The target is a bacterial RNase H type-1 domain-containing protein.

Target sequence: MVPILILDFRMIHFSEIQLKAIQNAIKLDGLSPSDKNILTEMIDVENSEDQMFSLYVDGAADLHSKTAGIGGVVYLNDQEVACFSEPLFDKTNNEAEYLSMVKGIKILVELKVSNVKIFADSELVVKQVLGLYKVKNNRMKKLCSQVLSELKQIDNWSLAHVRRENNMRADELSKIGMEKARSEK

Starting minibinder: MPRNLTRADLYAMSPEERRRVAEIVKRRARRKYGLRLPDNALDVLVAHGYTNFLLELYREEVAEQ

This is the structural model for those sequences.
């Protein structure tokens, strides 16, 4: 029953009323991040034809020098429209990965982006934000909560892990940020 | 350069005017957000209707001068 409905769902063109109802459901505060991601993917073909924003983020850290960096890039229809690189100090690699997401998502909010695919090469951080892994460390809990709070301001988002070779621009930008941190020491 | 740039102005600008507006917007994006906009970003964002971000940056930068 349910598997058949899911298959039919993928082959059925949604009415305007049906599409609006699903979009309203995605905005509900009680919906888990994992369920929001699934629902957004299910309607992606209906919404994606005109504009495709994507955000790629990365963090880098060197615990010996106590320097770190964040980087990110925003694409619209595969054209870079914005990027950032920033120095950080006294941050772990996981903290830098989280902070890169926070910065990138804040930029999406300022751009008034309503539909975006977000990519990072930290599988751990991606799964923690999606609620698939528990976050026990208090620093990571605060950062994860901050990412989720910023994501609530975006109507339709998805978050996925990508391999490093598919995240090279963000990786380069994070290392530029870390080089700036080294120069300031 | 007009102080109160409108959405209609963004669509109607000559290439020379666009270049000048882009410089102002890029400066503000860097100062406020640490954000780098490539040279064609203004054209791409305007073509796809993302004009509010550009107008806010422009107006803020001009107001501080």
């Amino acid at each position: 029953m349910v598997p058949i409905l899911i298959l039919d769902f993928r082959m059925i063109h949604f009415s305007e009323i049906q599409l609006k109802a699903i979009q309203n459901a995605i905005k509900l505060d009680g919906l888990s991040p994992s369920d929001k991601n699934i629902l957004t993917e299910m309607i992606d073909v209906e919404n994606s034809e005109d504009q495709m924003f994507s955000l790629y983020v990365d963090g880098a850290a060197d615990l010996h020098s106590k320097t770190a960096g964040i980087g990110g890039v925003v694409y619209l229809n595969d054209q870079e429209v914005a990027c950032f690189s920033e120095p950080l100090f006294d941050k772990t690699n996981n903290e830098a990965e989280y902070l890169s997401m926070v910065k990138g998502i804040k930029i999406l909010v300022e751009l008034k982006v309503s539909n975006v695919k977000i990519f990072a090469d930290s599988e751990l951080v991606v799964k923690q934000v999606l609620g698939l892994y528990k976050v026990k460390n208090n620093r990571m809990k605060k950062l994860c909560s901050q990412v989720l709070s910023e994501l609530k301001q975006i109507d339709n988002w998805s978050l996925a892990h990508v391999r490093r070779e598919n995240n090279m621009r963000a990786d380069e930008l994070s290392k530029i940020g870390m080089e700036k941190a080294r120069s300031e020491k | 350069m007009p102080r109160n740039l409108t959405r209609a102005d963004l669509y109607a600008m000559s290439p020379e005017e666009r270049r000048r507006v882009a410089e102002i917007v890029k400066r503000r994006a860097r100062r406020k957000y640490g954000l780098r906009l490539p040279d064609n970003a203004l054209d791409v964002l305007v073509a796809h209707g993302y004009t509010n971000f550009l107008l806010e940056l422009y107006r803020e930068e001009v107001a501080e001068q």

Every structure and change in binding here is predicted, not measured.

## Design 1: L35→V and L45→V

We begin with L35→V and L45→V: predicted binding is far looser than for the parent, our best design so far, here the starting sequence. The binder's loop residue L35 rests against target A82, C83, F84 and I107, and its L45, in helix 3, against target V81. Shorter valines may not reach, but the variant cannot be placed reliably, and we cannot separate the edits.

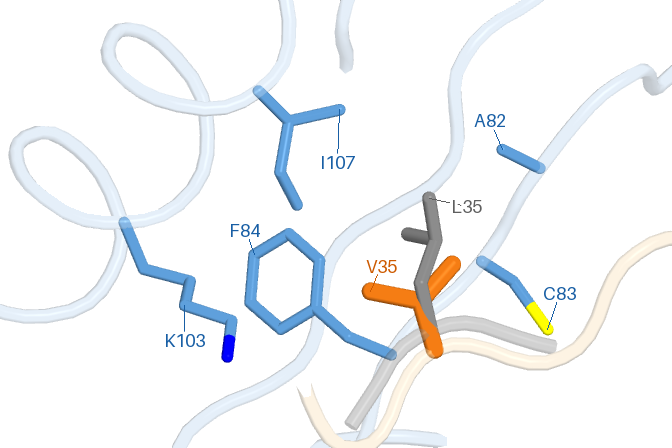
L35→V overlaid on the parent's pose, with the old side chain gray, the new one orange, and target A82, F84 and I107 blue. In every panel, a dashed line is a polar contact in that particular model; the text goes by what most predictions agree on, which may be fewer bonds.

## Design 2: H48→R and F53→I

Next comes H48→R with F53→I, and modelled binding is much weaker than the parent's. Binder H48, in helix 3, contacts target Q51, L76 and N77, while binder F53, in helix 4, lies against target E110 and L111. No dependable pose emerges to tell us which change matters.

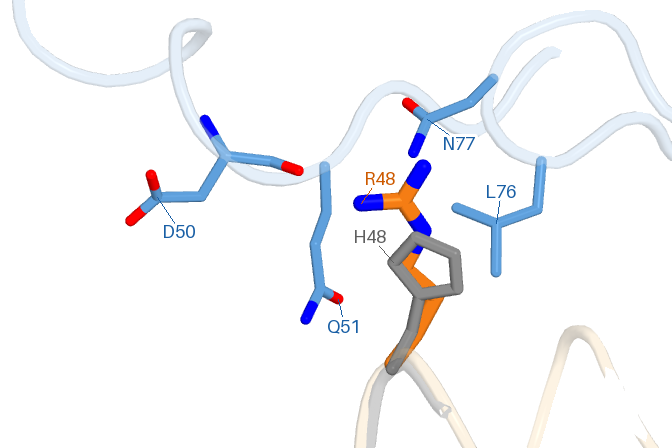
H48→R overlaid on the parent's pose, beside target Q51, L76 and N77.

## Design 3: L37→Y and F53→I

With L37→Y and F53→I, predicted binding weakens sharply. In the parent, loop residue L37 touches target A82; the variant's placement is uncertain. Two setbacks now share F53→I, hinting that the ring matters, but each includes another edit. We keep the starting design.

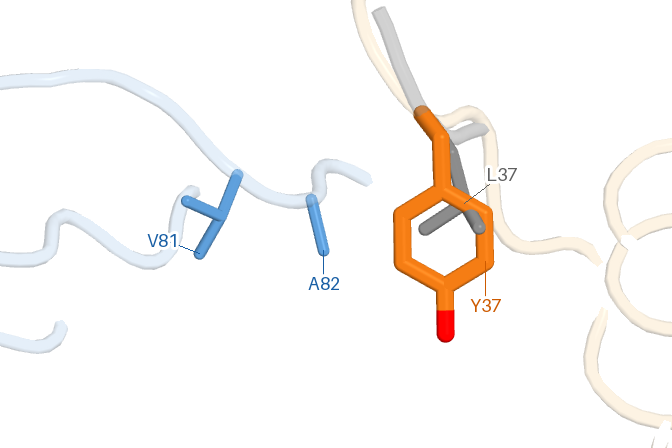
L37→Y overlaid on the parent's pose, near target V81 and A82.

## Design 4: H48→A

The H48→A variant's affinity is estimated to be higher than the parent's. The binder's histidine hydrogen-bonds to target N77 and, through its backbone, Q51; alanine only grazes target Q51 and L76. Why would giving up contacts help? The pose shifts, and binder E56 no longer sits near the like-charged target E110. Perhaps a small side chain lets the binder settle more comfortably. We carry H48→A forward.

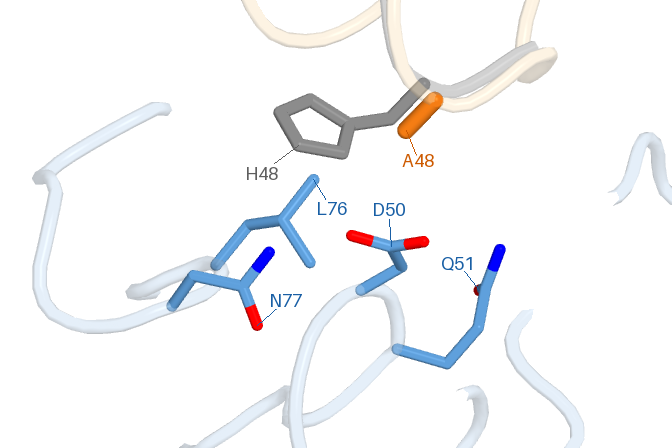
H48→A, with target Q51, L76 and N77.

## Design 5: L35→G

According to the structural model, L35→G greatly decreases binding relative to our new parent. The binder's leucine covers target A82, F84 and I107; with glycine, no reliable pose is found. Removing the side chain probably leaves that hydrophobic patch bare and may loosen the loop. Leucine stays.

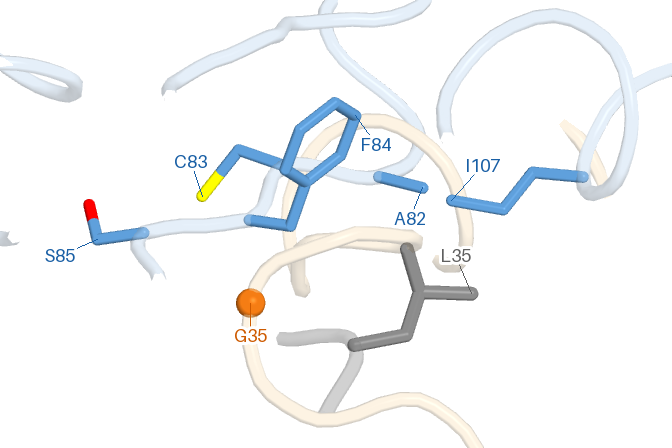
L35→G overlaid on the parent's pose, by target A82, F84 and I107.

## Design 6: Y33→K and Y50→K

Y33→K and Y50→K versus the parent: stronger predicted binding. In helix 2, binder K33 keeps the backbone hydrogen bond to target K103 and swaps a hydrogen bond to target E110 for a salt bridge. At binder loop position 50, lysine gives up target Q51, retains target F53, and reaches target L111, hydrogen-bonding to the backbone there and at K112. Lysine plausibly suits this spot because its long carbon chain can pack while its tip donates hydrogen bonds. Either edit could be responsible, and both go forward.

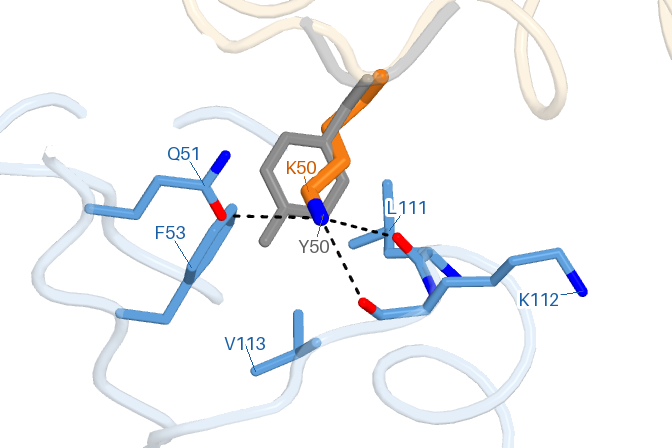
Y50→K, with the old binder overlaid on the new pose, beside target Q51, F53, L111 and K112.

## Design 7: A8→F and R36→S

Now consider A8→F with R36→S: probably indistinguishable from the parent in predicted binding. In helix 1, binder F8 keeps target K36 and trades target T40 for I26. In the loop, binder S36 loses arginine's packing against target C83 but preserves their backbone-to-backbone hydrogen bond, which may be what counts. We take neither edit.

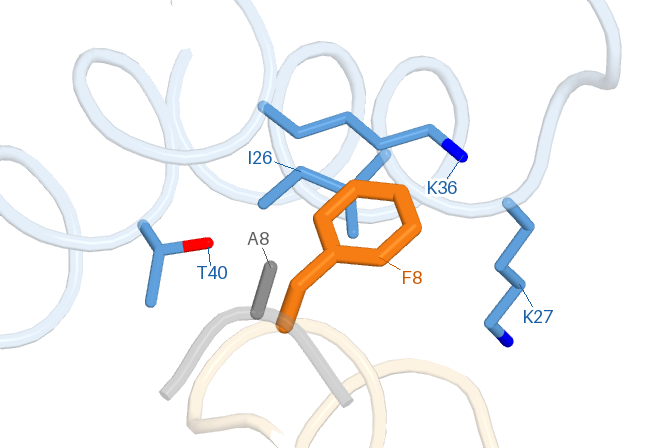
A8→F, with target I26, K36 and T40.

## Design 8: L45→F and F53→N

Here we assess L45→F with F53→N, and computed binding is far weaker than the parent's. A ring at binder position 45 could crowd target V81, while a small, polar asparagine could lose the packing against target E110 and L111. Without a trustworthy pose, both remain guesses.

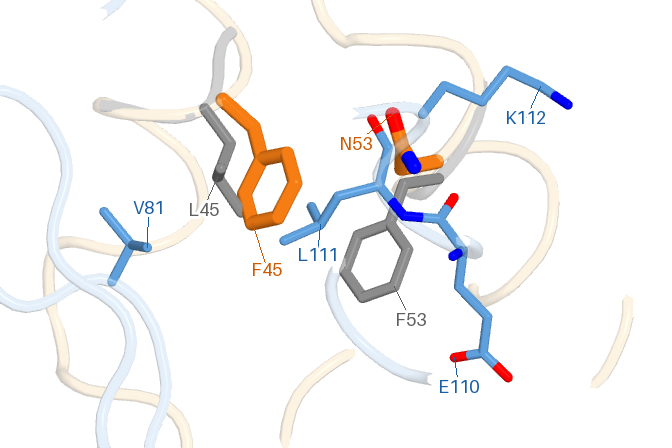
F53→N and L45→F overlaid on the parent's pose, near target V81, E110 and L111.

## Design 9: K33→Y

With K33→Y, predicted binding improves on the parent's. The restored tyrosine exchanges the salt bridge with target E110 for a hydrogen bond and also leans on target I107. Binder L35 and A41 regain target F84 and V81 respectively, and binder R7 gains a hydrogen bond to target N37, though K50 loses its bond to target L111.

Aromatic packing seems worth more here than a charge pair. The reversal also points to Y50→K as the source of design 6's gain. Our new parent carries just H48→A and Y50→K.

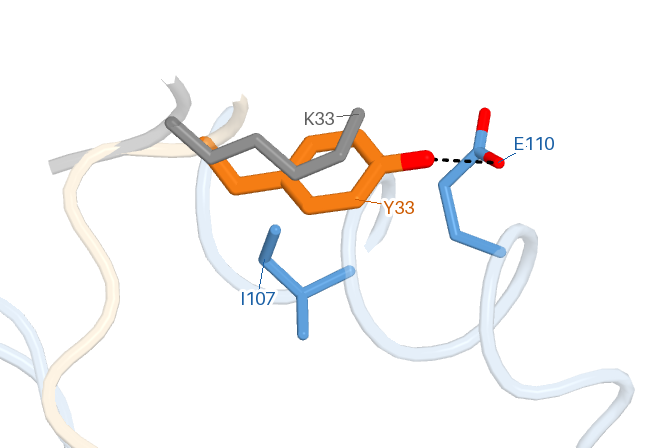
K33→Y, with target I107 and E110.

## Design 10: R36→Y

We estimate the R36→Y variant's affinity to be close to the parent's. Tyrosine keeps both the packing and the backbone pairing with target C83, and adds a hydrogen bond to target K180 without evident benefit. As with serine, the backbone seems to do the work. Arginine stays.

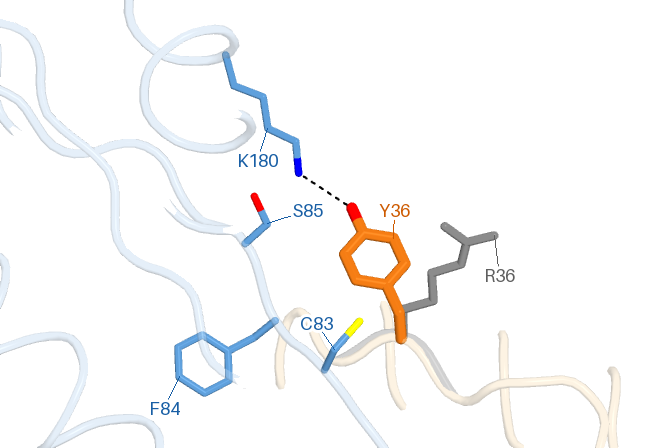
R36→Y, with target C83 and K180.

## Design 11: P38→V

In the model, P38→V leaves binding essentially unchanged from the parent's. Like proline, valine in this loop contacts target E80 and V81. Unlike proline, it has a backbone NH, and a backbone hydrogen bond to V81 appears. Lost packing by binder Y33, L37 and A41 may cancel that gain. We keep proline.

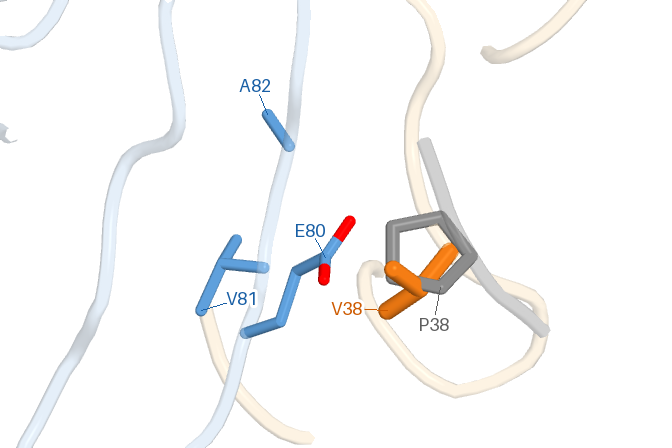
P38→V, with target E80, V81 and A82.

## Design 12: Y11→R and F53→R

Y11→R and F53→R against the parent: far weaker, by prediction. Binder Y11, in helix 1, nestles against target I26, T40 and I43 and hydrogen-bonds to target D44 and N47. Both edits put a charge where a ring meets partly hydrophobic surface. That may be costly, but the variant has no convincing pose, and neither edit is isolated.

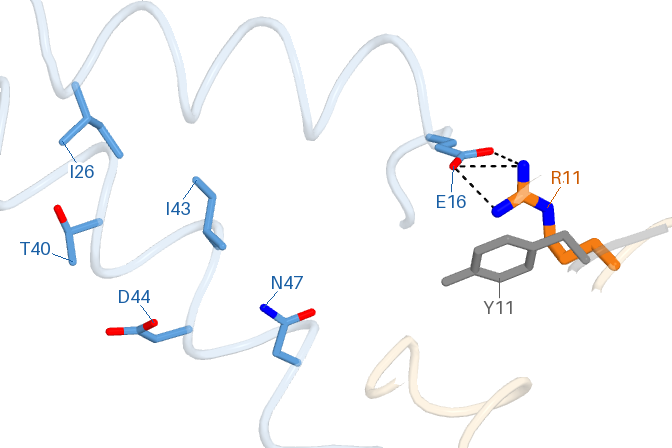
Y11→R, with target I26, T40, I43, D44 and N47.

## Design 13: R7→S and A47→E

Take R7→S with A47→E: expected to bind much more loosely than the parent. Binder R7, in helix 1, forms salt bridges with target E41 and D44; binder A47, in helix 3, merely brushes target N47. Neither replacement holds a lasting contact, and binder A8 and Y11 lose packing too. The missing salt bridges are a likely cause, though the glutamate may contribute.

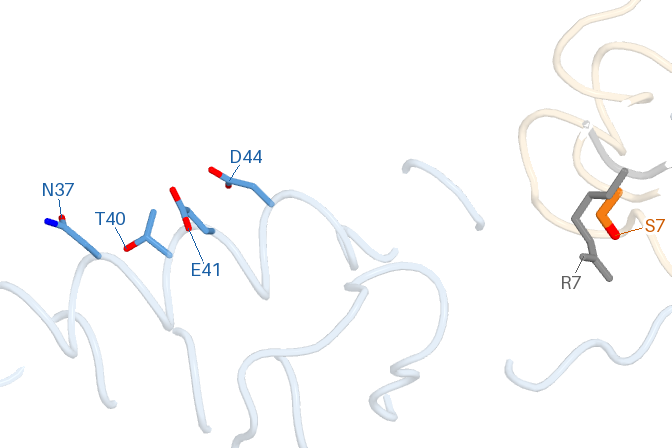
R7→S, with target N37, T40, E41 and D44.

## Design 14: L37→Y

This time it is L37→Y alone, and modelled binding is much weaker than the parent's. Tyrosine still touches target A82, so local contacts do not explain the drop. Farther away, binder R7 loses target N37, and binder Y11 loses target I26 and N47; perhaps the larger ring nudges the whole binder. Design 3's setback therefore need not come from F53→I.

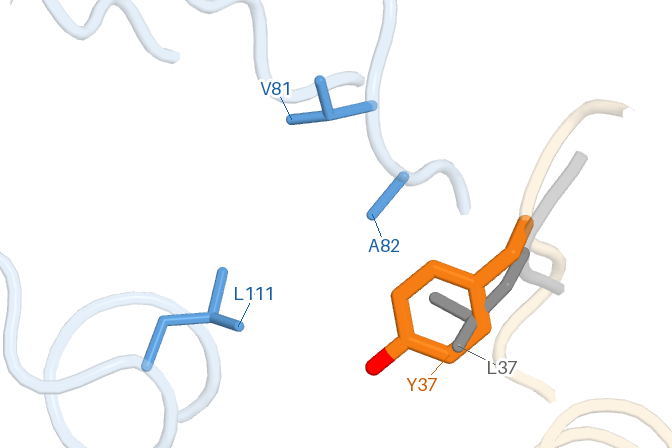
L37→Y, with target V81, A82 and L111.

## Design 15: R7→Y and N40→T

With R7→Y and N40→T, predicted binding falls far below the parent's. Binder Y7 still lies against target T40 and E41, but loses the salt bridges and the hydrogen bond to target N37. Binder T40, in helix 3, gains a hydrogen bond to target Q79, while binder A8 and Y11 again lose packing. Alongside serine, this suggests position 7 needs charge beyond mere bulk, although neither replacement is tested alone.

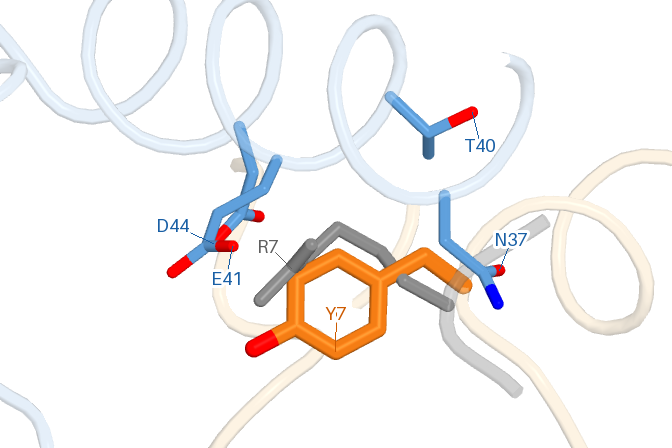
R7→Y, with target N37, T40, E41 and D44.

## What this target wants

Our best is design 9, carrying H48→A and Y50→K and predicted to bind far better than the start.

Final sequence: MPRNLTRADLYAMSPEERRRVAEIVKRRARRKYGLRLPDNALDVLVAAGKTNFLLELYREEVAEQ

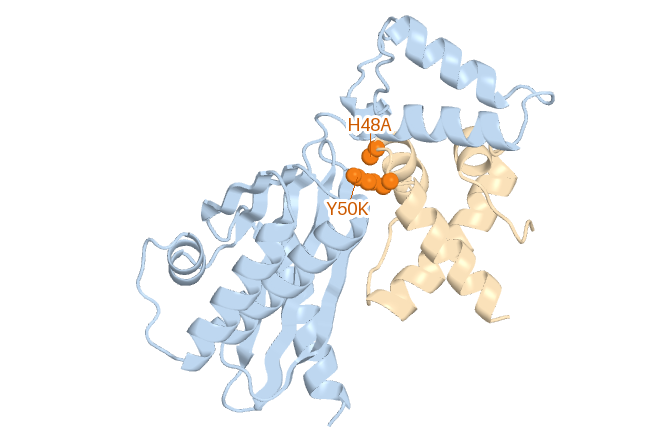
The final complex, with the target pale blue, the binder pale orange, and the H48→A and Y50→K side chains as orange spheres.

The predictions favor a hydrophobic binder loop, with leucine at 35 covering target A82, F84 and I107, and leucine at 37 against A82. They prefer tyrosine to lysine at binder position 33, beside target I107 and E110, a small alanine at 48, and lysine at 50, reaching the backbone of target K112. Binder positions 36 and 38 tolerate the replacements tried.

With less certainty, because the evidence comes from paired edits, they favor a positive arginine at binder position 7 facing target E41 and D44, aromatic rings at binder positions 11 and 53, and leucine at 45. They argue against shrinking binder L35, putting a bulky tyrosine at 37, or assuming that an extra hydrogen bond or salt bridge will repay lost packing.